Residue replacements in a minibinder against a KEOPS Pcc1-like subunit

The target was the KEOPS complex Pcc1-like subunit from Methanomicrobiales.

Target sequence: MKQVRGLIATTHVDAPGVAASLAPDNLTGMTTTADGNLVTTVIESTQLRSVIASVDDYLMNLAIADEAITLPHENQGKSQPKGIKKVQS

Starting minibinder: MAKLDSETKKIINELKQAAGRLKPKVKDFVKRRPDRIKGMKIKFTVIDKDTGEEVEVEVMEADDPDALEAFAAA

Predicted complex (target, then binder):
């Protein structure tokens, strides 16, 4: 029986924060850990396509988590925060 | 030396193709975040559960010596 493992390692200023942001999205066969500045995610499956798809999904989620940790709330979307006050009381 | 069966050879070939598609994405990912991310390594391993044999395909982008050293251990 063949198993495929994907390992993704990245360095981050706040590795524990990034790992915590990713943990709720962990699926069966995914394990994310933080050690120092290193976030490591291991993806395992007997299906090659599942591993490749999960790596692609992980990179997207990683980008989002990295931005959320490093960019607090000041610019989350382009649709809401600007020039909202029209009323003075 | 391990004998690679045709199933393993097919899996390795597909992983090499995936790694080729991932290489520019990894480079761009790291380049866009130079102050936050010093590198990224992606390693695929095909494991024969019956024999314990392993074959690897790797993509890595890192300029930072400490990141390179950490990735070599991972």

All structures were predicted, and every binding outcome was computed from their interfaces rather than measured.

The first design carried p.Met40Pro in the binder's first strand, where methionine had packed against target Thr10 and Leu59. The complex was predicted to hold together less tightly than that of the parent, the best design so far, and the replacement was dropped. Proline kept those contacts, but binder Arg33 lost its salt bridge to target Glu67. Proline's constrained backbone and missing amide hydrogen probably suited the strand poorly.

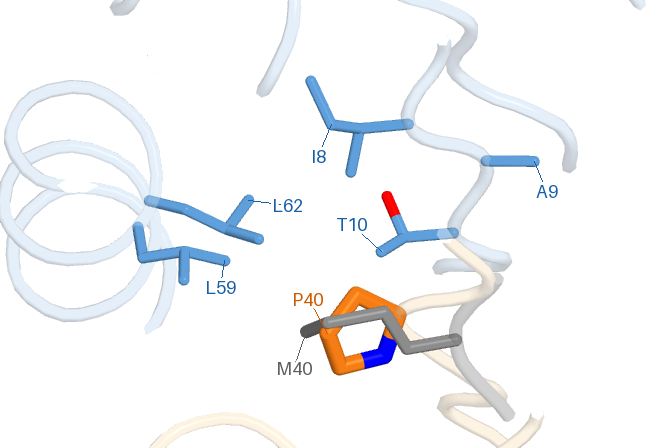
p.Met40Pro near target Thr10 and Leu59, with the old side chain gray, the new one orange and target residues blue. The close-ups each come from a single predicted structure, whose polar contacts are dashed; the discussion ignores those that don't recur across predictions.

Further along that strand, p.Ile47Phe altered a residue that bonded to target Gln3 backbone to backbone and lay against Arg5. Recognition was predicted to continue unaltered, so the parent stayed. Phenylalanine lost the Arg5 packing but kept the hydrogen bond, suggesting that the side chain contributed little.

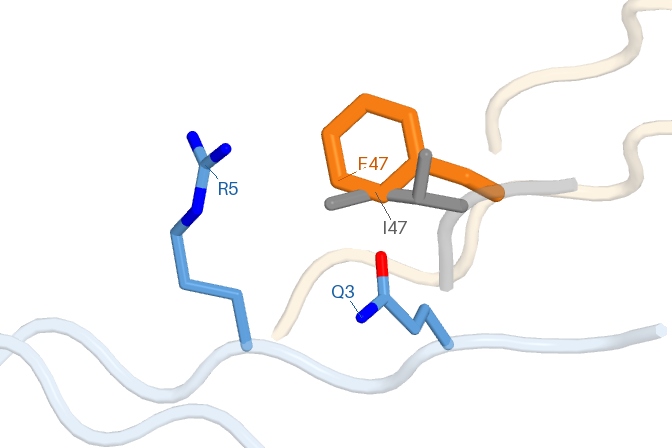
p.Ile47Phe with target Gln3 and Arg5.

The replacement p.Glu54Tyr fell in the binder's second strand, at a residue without lasting target contact. It likely made the binder neither tighter nor looser and was not kept. Tyrosine also found no stable partner.

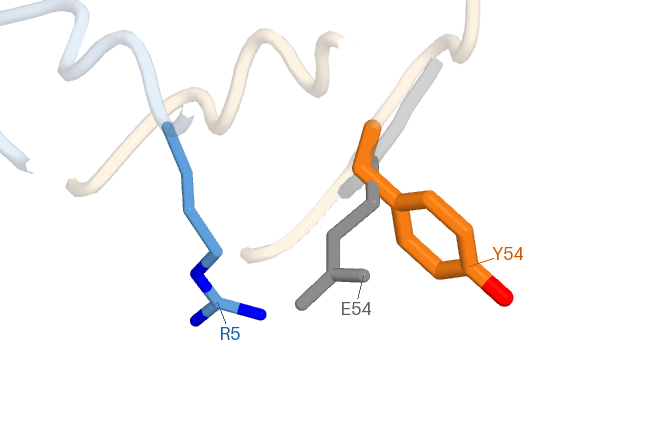
p.Glu54Tyr with target Arg5.

One design combined p.Leu15Lys, p.Lys41Glu and p.Asp48Met. Leu15, in the binder's first helix, had nestled against target Val4, Leu48 and Ile52. In the first strand, Lys41 had paired with the backbone of target Ala9, and Asp48 had formed a salt bridge with target Lys2. The modelled complex was far weaker, and the design was discarded. Lys15 retained only target Leu48 and brought its positive charge near Arg49, while neighboring helix residues lost their packing. Glu41 kept the backbone bond, but Met48 gave up the salt bridge. A charge in the hydrophobic patch was a plausible cause, though it was not isolated.

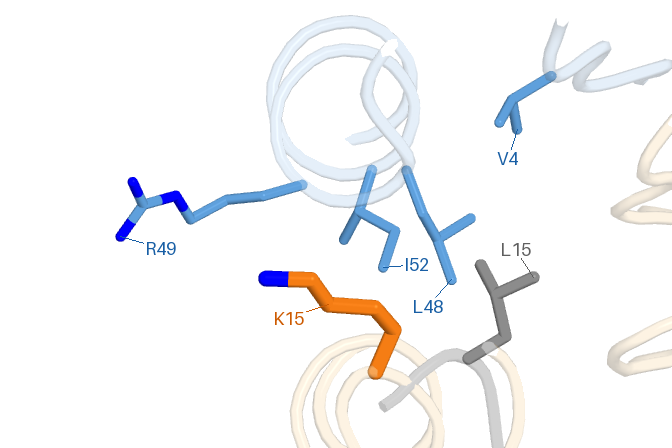
p.Leu15Lys with target Val4, Leu48, Arg49 and Ile52.

Next, p.Lys41Glu was made alone, at the residue paired with target Ala9. Predicted recognition was unchanged, and the parent remained. The backbone bond survived the charge reversal, which pointed to the replacements at binder positions 15 and 48 as the source of the previous loss.

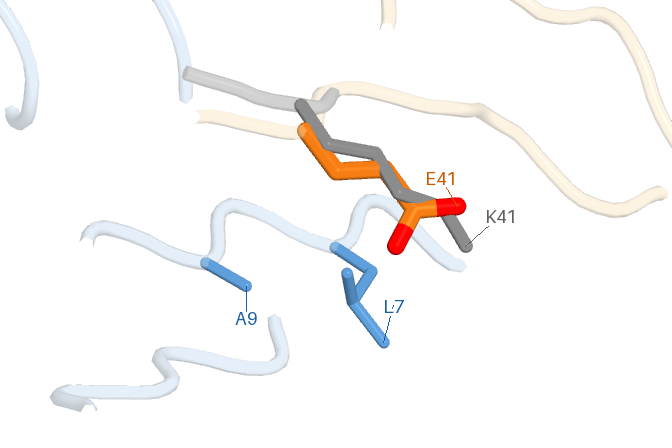
p.Lys41Glu with target Leu7 and Ala9.

With p.Glu54Asp, the second-strand glutamate that lacked a steady partner was shortened. Computed affinity stayed level, and the replacement was set aside. Aspartate, like tyrosine, did not engage the target.

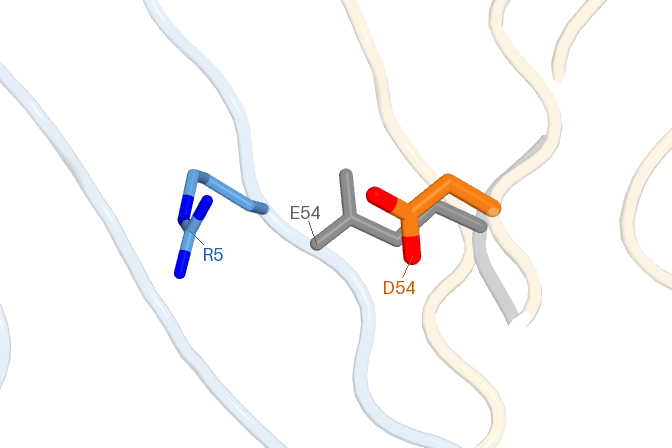
p.Glu54Asp with target Arg5.

In the first helix, p.Glu14Met changed a residue resting on target Leu48. The complex was predicted to be as tight as the parent's, which was retained. Methionine made the same contact, so its greater hydrophobicity apparently added little.

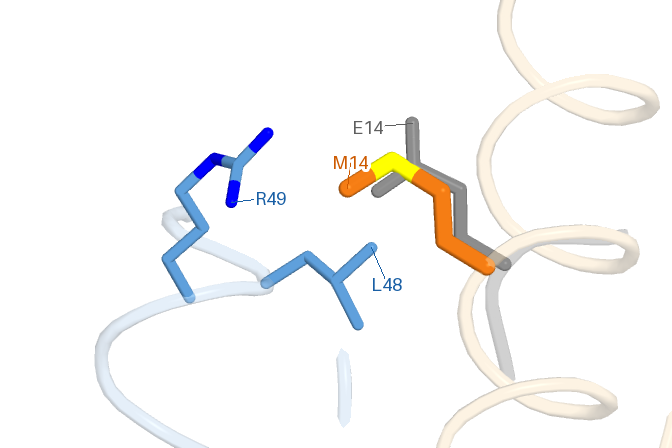
p.Glu14Met with target Leu48 and Arg49.

Another design joined p.Phe29Ser, p.Asp48Pro and p.Phe71Tyr. Phe29, in the first helix, had covered target Leu62 and Ala63, and Asp48 had paired with target Lys2. Phe71, in the second helix, had touched target Ala9, Thr10, Thr11 and Leu38. Recognition was predicted to deteriorate, and none was kept. Tyr71 hydrogen-bonded to target Thr11, but Ser29 lost contact, Pro48 only grazed target Lys2, and binder Lys49 lost its backbone bond to target Met1. Reduced helix packing, a disturbed strand end, or both could have been responsible.

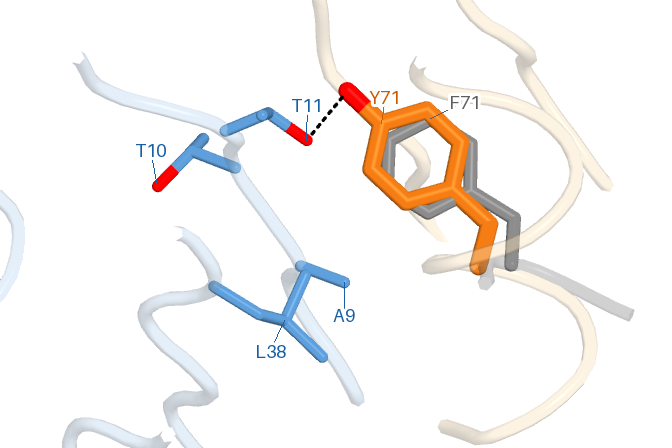
p.Phe71Tyr with target Ala9, Thr10, Thr11 and Leu38.

The loop replacement p.Asp50Tyr involved an aspartate hydrogen-bonded to the backbone of target Met1. It likely left affinity where it was and was not adopted. Tyrosine made no persistent contact, so this peripheral bond seemed dispensable.

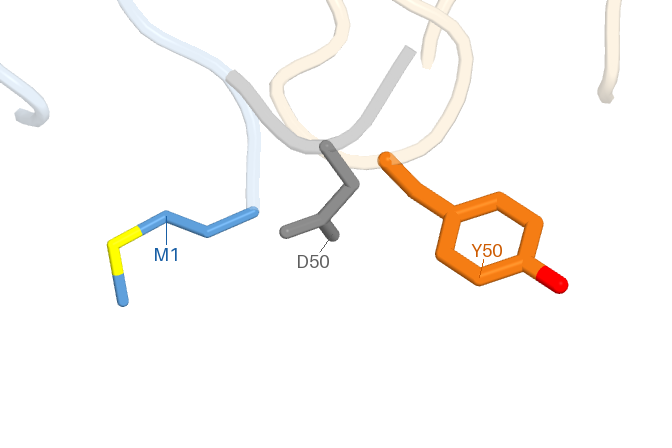
p.Asp50Tyr with target Met1.

The replacements p.Ile11Met, p.Arg33Ser and p.Lys38Thr came together. In the first helix, Ile11 had touched target Lys2 and Leu48, and Arg33 had formed salt bridges with target Asp66 and Glu67. Lys38, opening the first strand, had hydrogen-bonded through its backbone to target Thr11. The complex was predicted to be tighter, and this design became the parent. Met11 kept the same partners, Ser33 hydrogen-bonded to target Asp66, and Thr38 paired with the backbone of target Thr11. Threonine favors strands and may have firmed up the pairing, but the credit could not be divided.

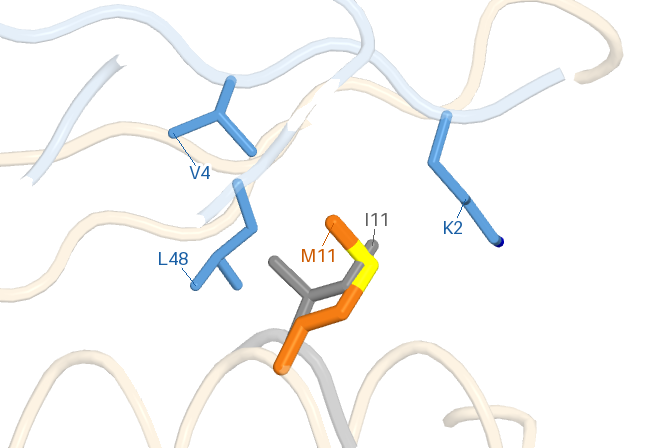
p.Ile11Met with target Lys2, Val4 and Leu48.

On this parent came p.Glu14Ile and p.Ile37Leu. Glu14 had leaned on target Leu48 and now also formed a salt bridge with Arg49, while Ile37, in the loop before the strand, had touched target His12. Predicted recognition improved, and both were carried forward. Ile14 kept the packing without the salt bridge, Leu37 settled against target Thr10, and binder Thr38 and Gly39 gained hydrogen bonds to target Thr11. Since methionine at position 14 had made no difference, a better seated loop was a plausible explanation, although neither replacement was tried alone.

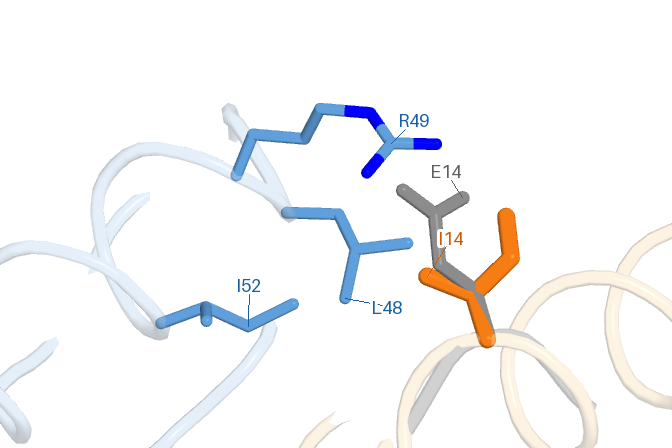
p.Glu14Ile with target Leu48, Arg49 and Ile52.

The next design paired p.Lys25Arg with p.Lys49Val. Helical Lys25 had formed a salt bridge with target Asp56, and loop residue Lys49 had bonded to the backbone of target Met1 and packed against Met1 and Gln3. Together they likely made the binder neither tighter nor looser, so the parent stood. Arginine preserved the salt bridge and valine lost only Gln3, apparently leaving the essentials intact.

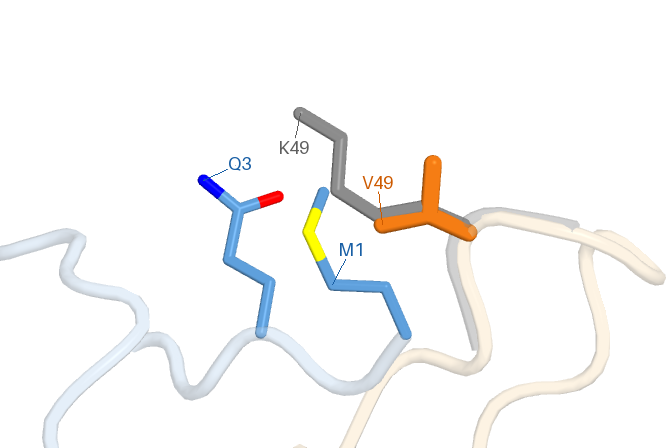
p.Lys49Val with target Met1 and Gln3.

Then p.Arg21Lys was combined with p.Gly39Met. Arg21, in the first helix, had no regular target partner, and Gly39 had bonded through its backbone to target Thr11. The modelled complex was looser, and the pair was rejected. Lys21 remained unengaged, while Met39 added packing on target Ala9, Thr11 and Leu38. However, binder Arg36 and Thr38 lost their pairing with the backbones of target Val13 and Thr11, respectively. The added bulk may have displaced the start of the strand.

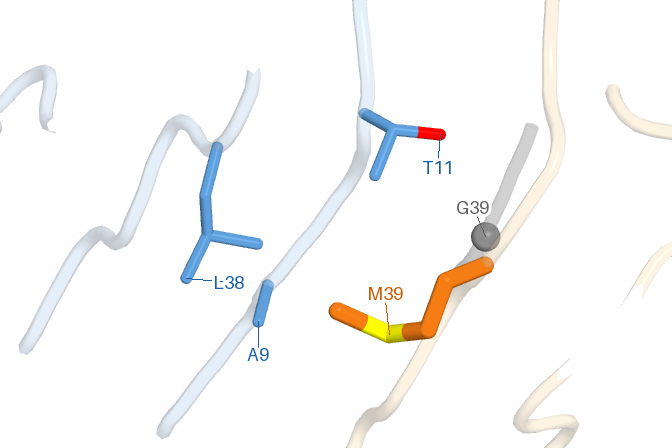
p.Gly39Met with target Ala9, Thr11 and Leu38.

The replacement p.Pro34Lys lay in the loop after the first helix, where proline had no steady target contact. Recognition was predicted to improve, and this design became the parent. Lysine made no lasting contact either, and binder Ser33 lost its hydrogen bond to target Asp66. The contacts did not explain the gain, though removing proline might have relaxed the loop.

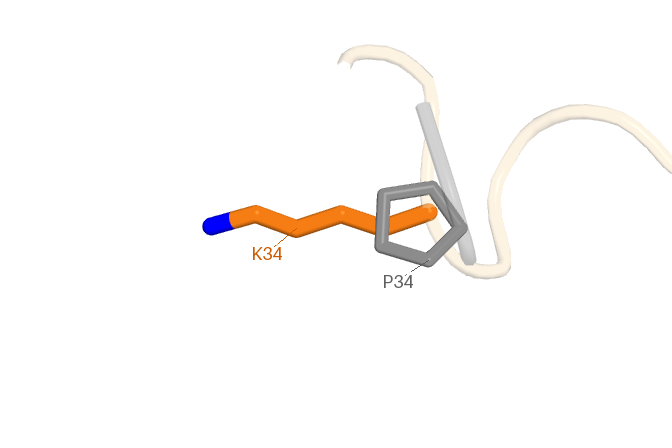
p.Pro34Lys, with no target residue close enough to be drawn.

A further design carried p.Thr8Phe, p.Phe29Leu and p.Asp35Phe. In the first helix, Thr8 had hydrogen-bonded to target Lys2, and Phe29 had lain across target Leu62, Ala63 and Asp66. Loop residue Asp35 had only brushed target Val13. The set likely made a looser binder and was dropped. Phe8 traded the hydrogen bond for packing, Leu29 touched target Leu59, Leu62 and Ala63, and Phe35 remained marginal. Binder Leu15 lost target Val4, hinting at a shifted helix, but no single replacement could be blamed.

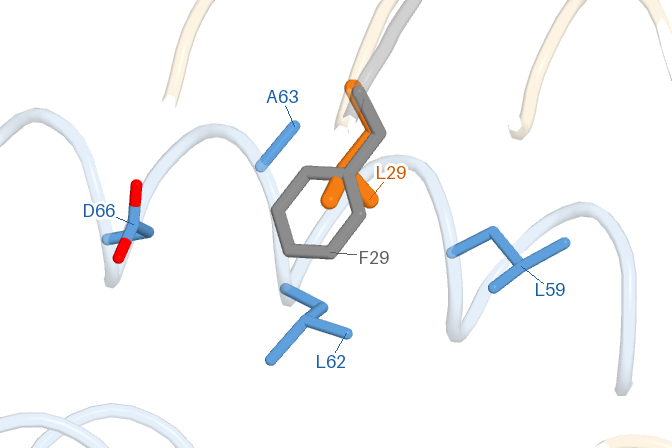
p.Phe29Leu with target Leu59, Leu62, Ala63 and Asp66.

The replacements p.Arg32Lys, p.Arg36Asn and p.Lys41Gly were made together. Helical Arg32 had formed a salt bridge with target Glu67. Loop residue Arg36 had formed one with target Asp66, while touching Thr70 and pairing with the Val13 backbone. Lys41 had rested on target Leu7 and paired with Ala9. The complex was predicted to be much weaker, and the parent was kept. The backbone bonds at positions 36 and 41 persisted, but both salt bridges and the position 41 packing vanished. Lost charge pairing probably contributed, and glycine may have loosened the strand where glutamate had been tolerated.

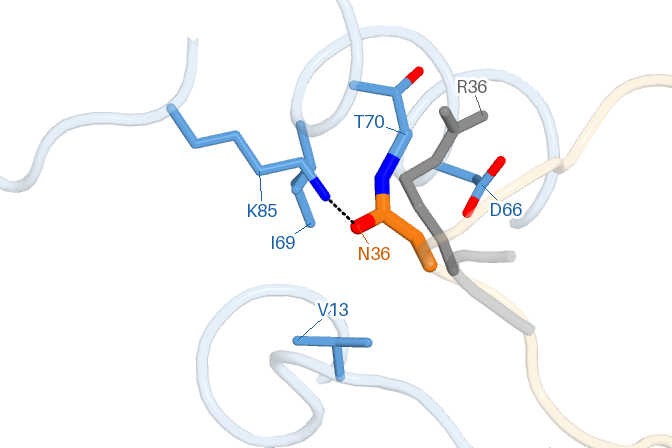
p.Arg36Asn with target Val13, Asp66 and Thr70.

The best design carried p.Ile11Met, p.Glu14Ile, p.Arg33Ser, p.Pro34Lys, p.Ile37Leu and p.Lys38Thr. It had a confidently modelled interface and was predicted to bind far more tightly than the starting minibinder.

Final sequence: MAKLDSETKKMINILKQAAGRLKPKVKDFVKRSKDRLTGMKIKFTVIDKDTGEEVEVEVMEADDPDALEAFAAA

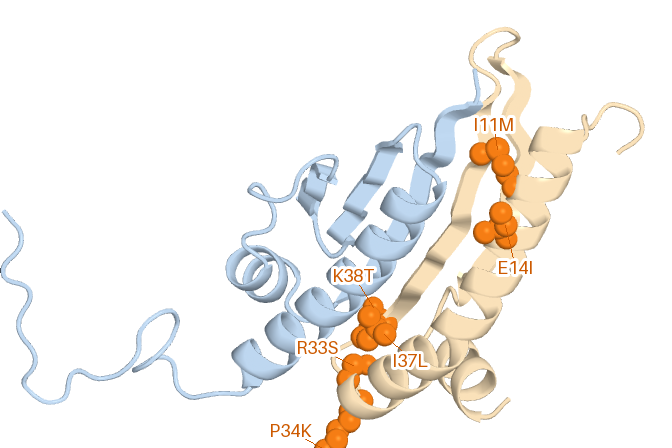
The whole final complex, with the target pale blue, the binder pale orange and side chains differing from the start as orange spheres.

The predictions favored a binder strand, roughly positions 38 to 47, paired backbone to backbone with target Gln3 through Thr11. Thr38 and Gly39 suited its start, and Ile42 and Phe44 supplied hydrophobic packing against the target helix. Alongside it, they favored nonpolar binder residues at 11, 14, 15 and 18 over the patch formed by target Val4, Leu48 and Ile52, and Phe29 over target Leu62 and Ala63. The best design matched charges with Asp48 at target Lys2, a basic residue 25 at target Asp56, and Arg32 and Arg36 at target Glu67 and Asp66. Binder positions 47, 50 and 54 tolerated the replacements tried, and lysine was preferred to proline at 34.

The predictions disfavored proline at binder position 40. On the less certain evidence of combined replacements, they also argued against charge at 15, bulk at 39, glycine at 41, and giving up Phe29, Asp48 or the arginines at 32 and 36.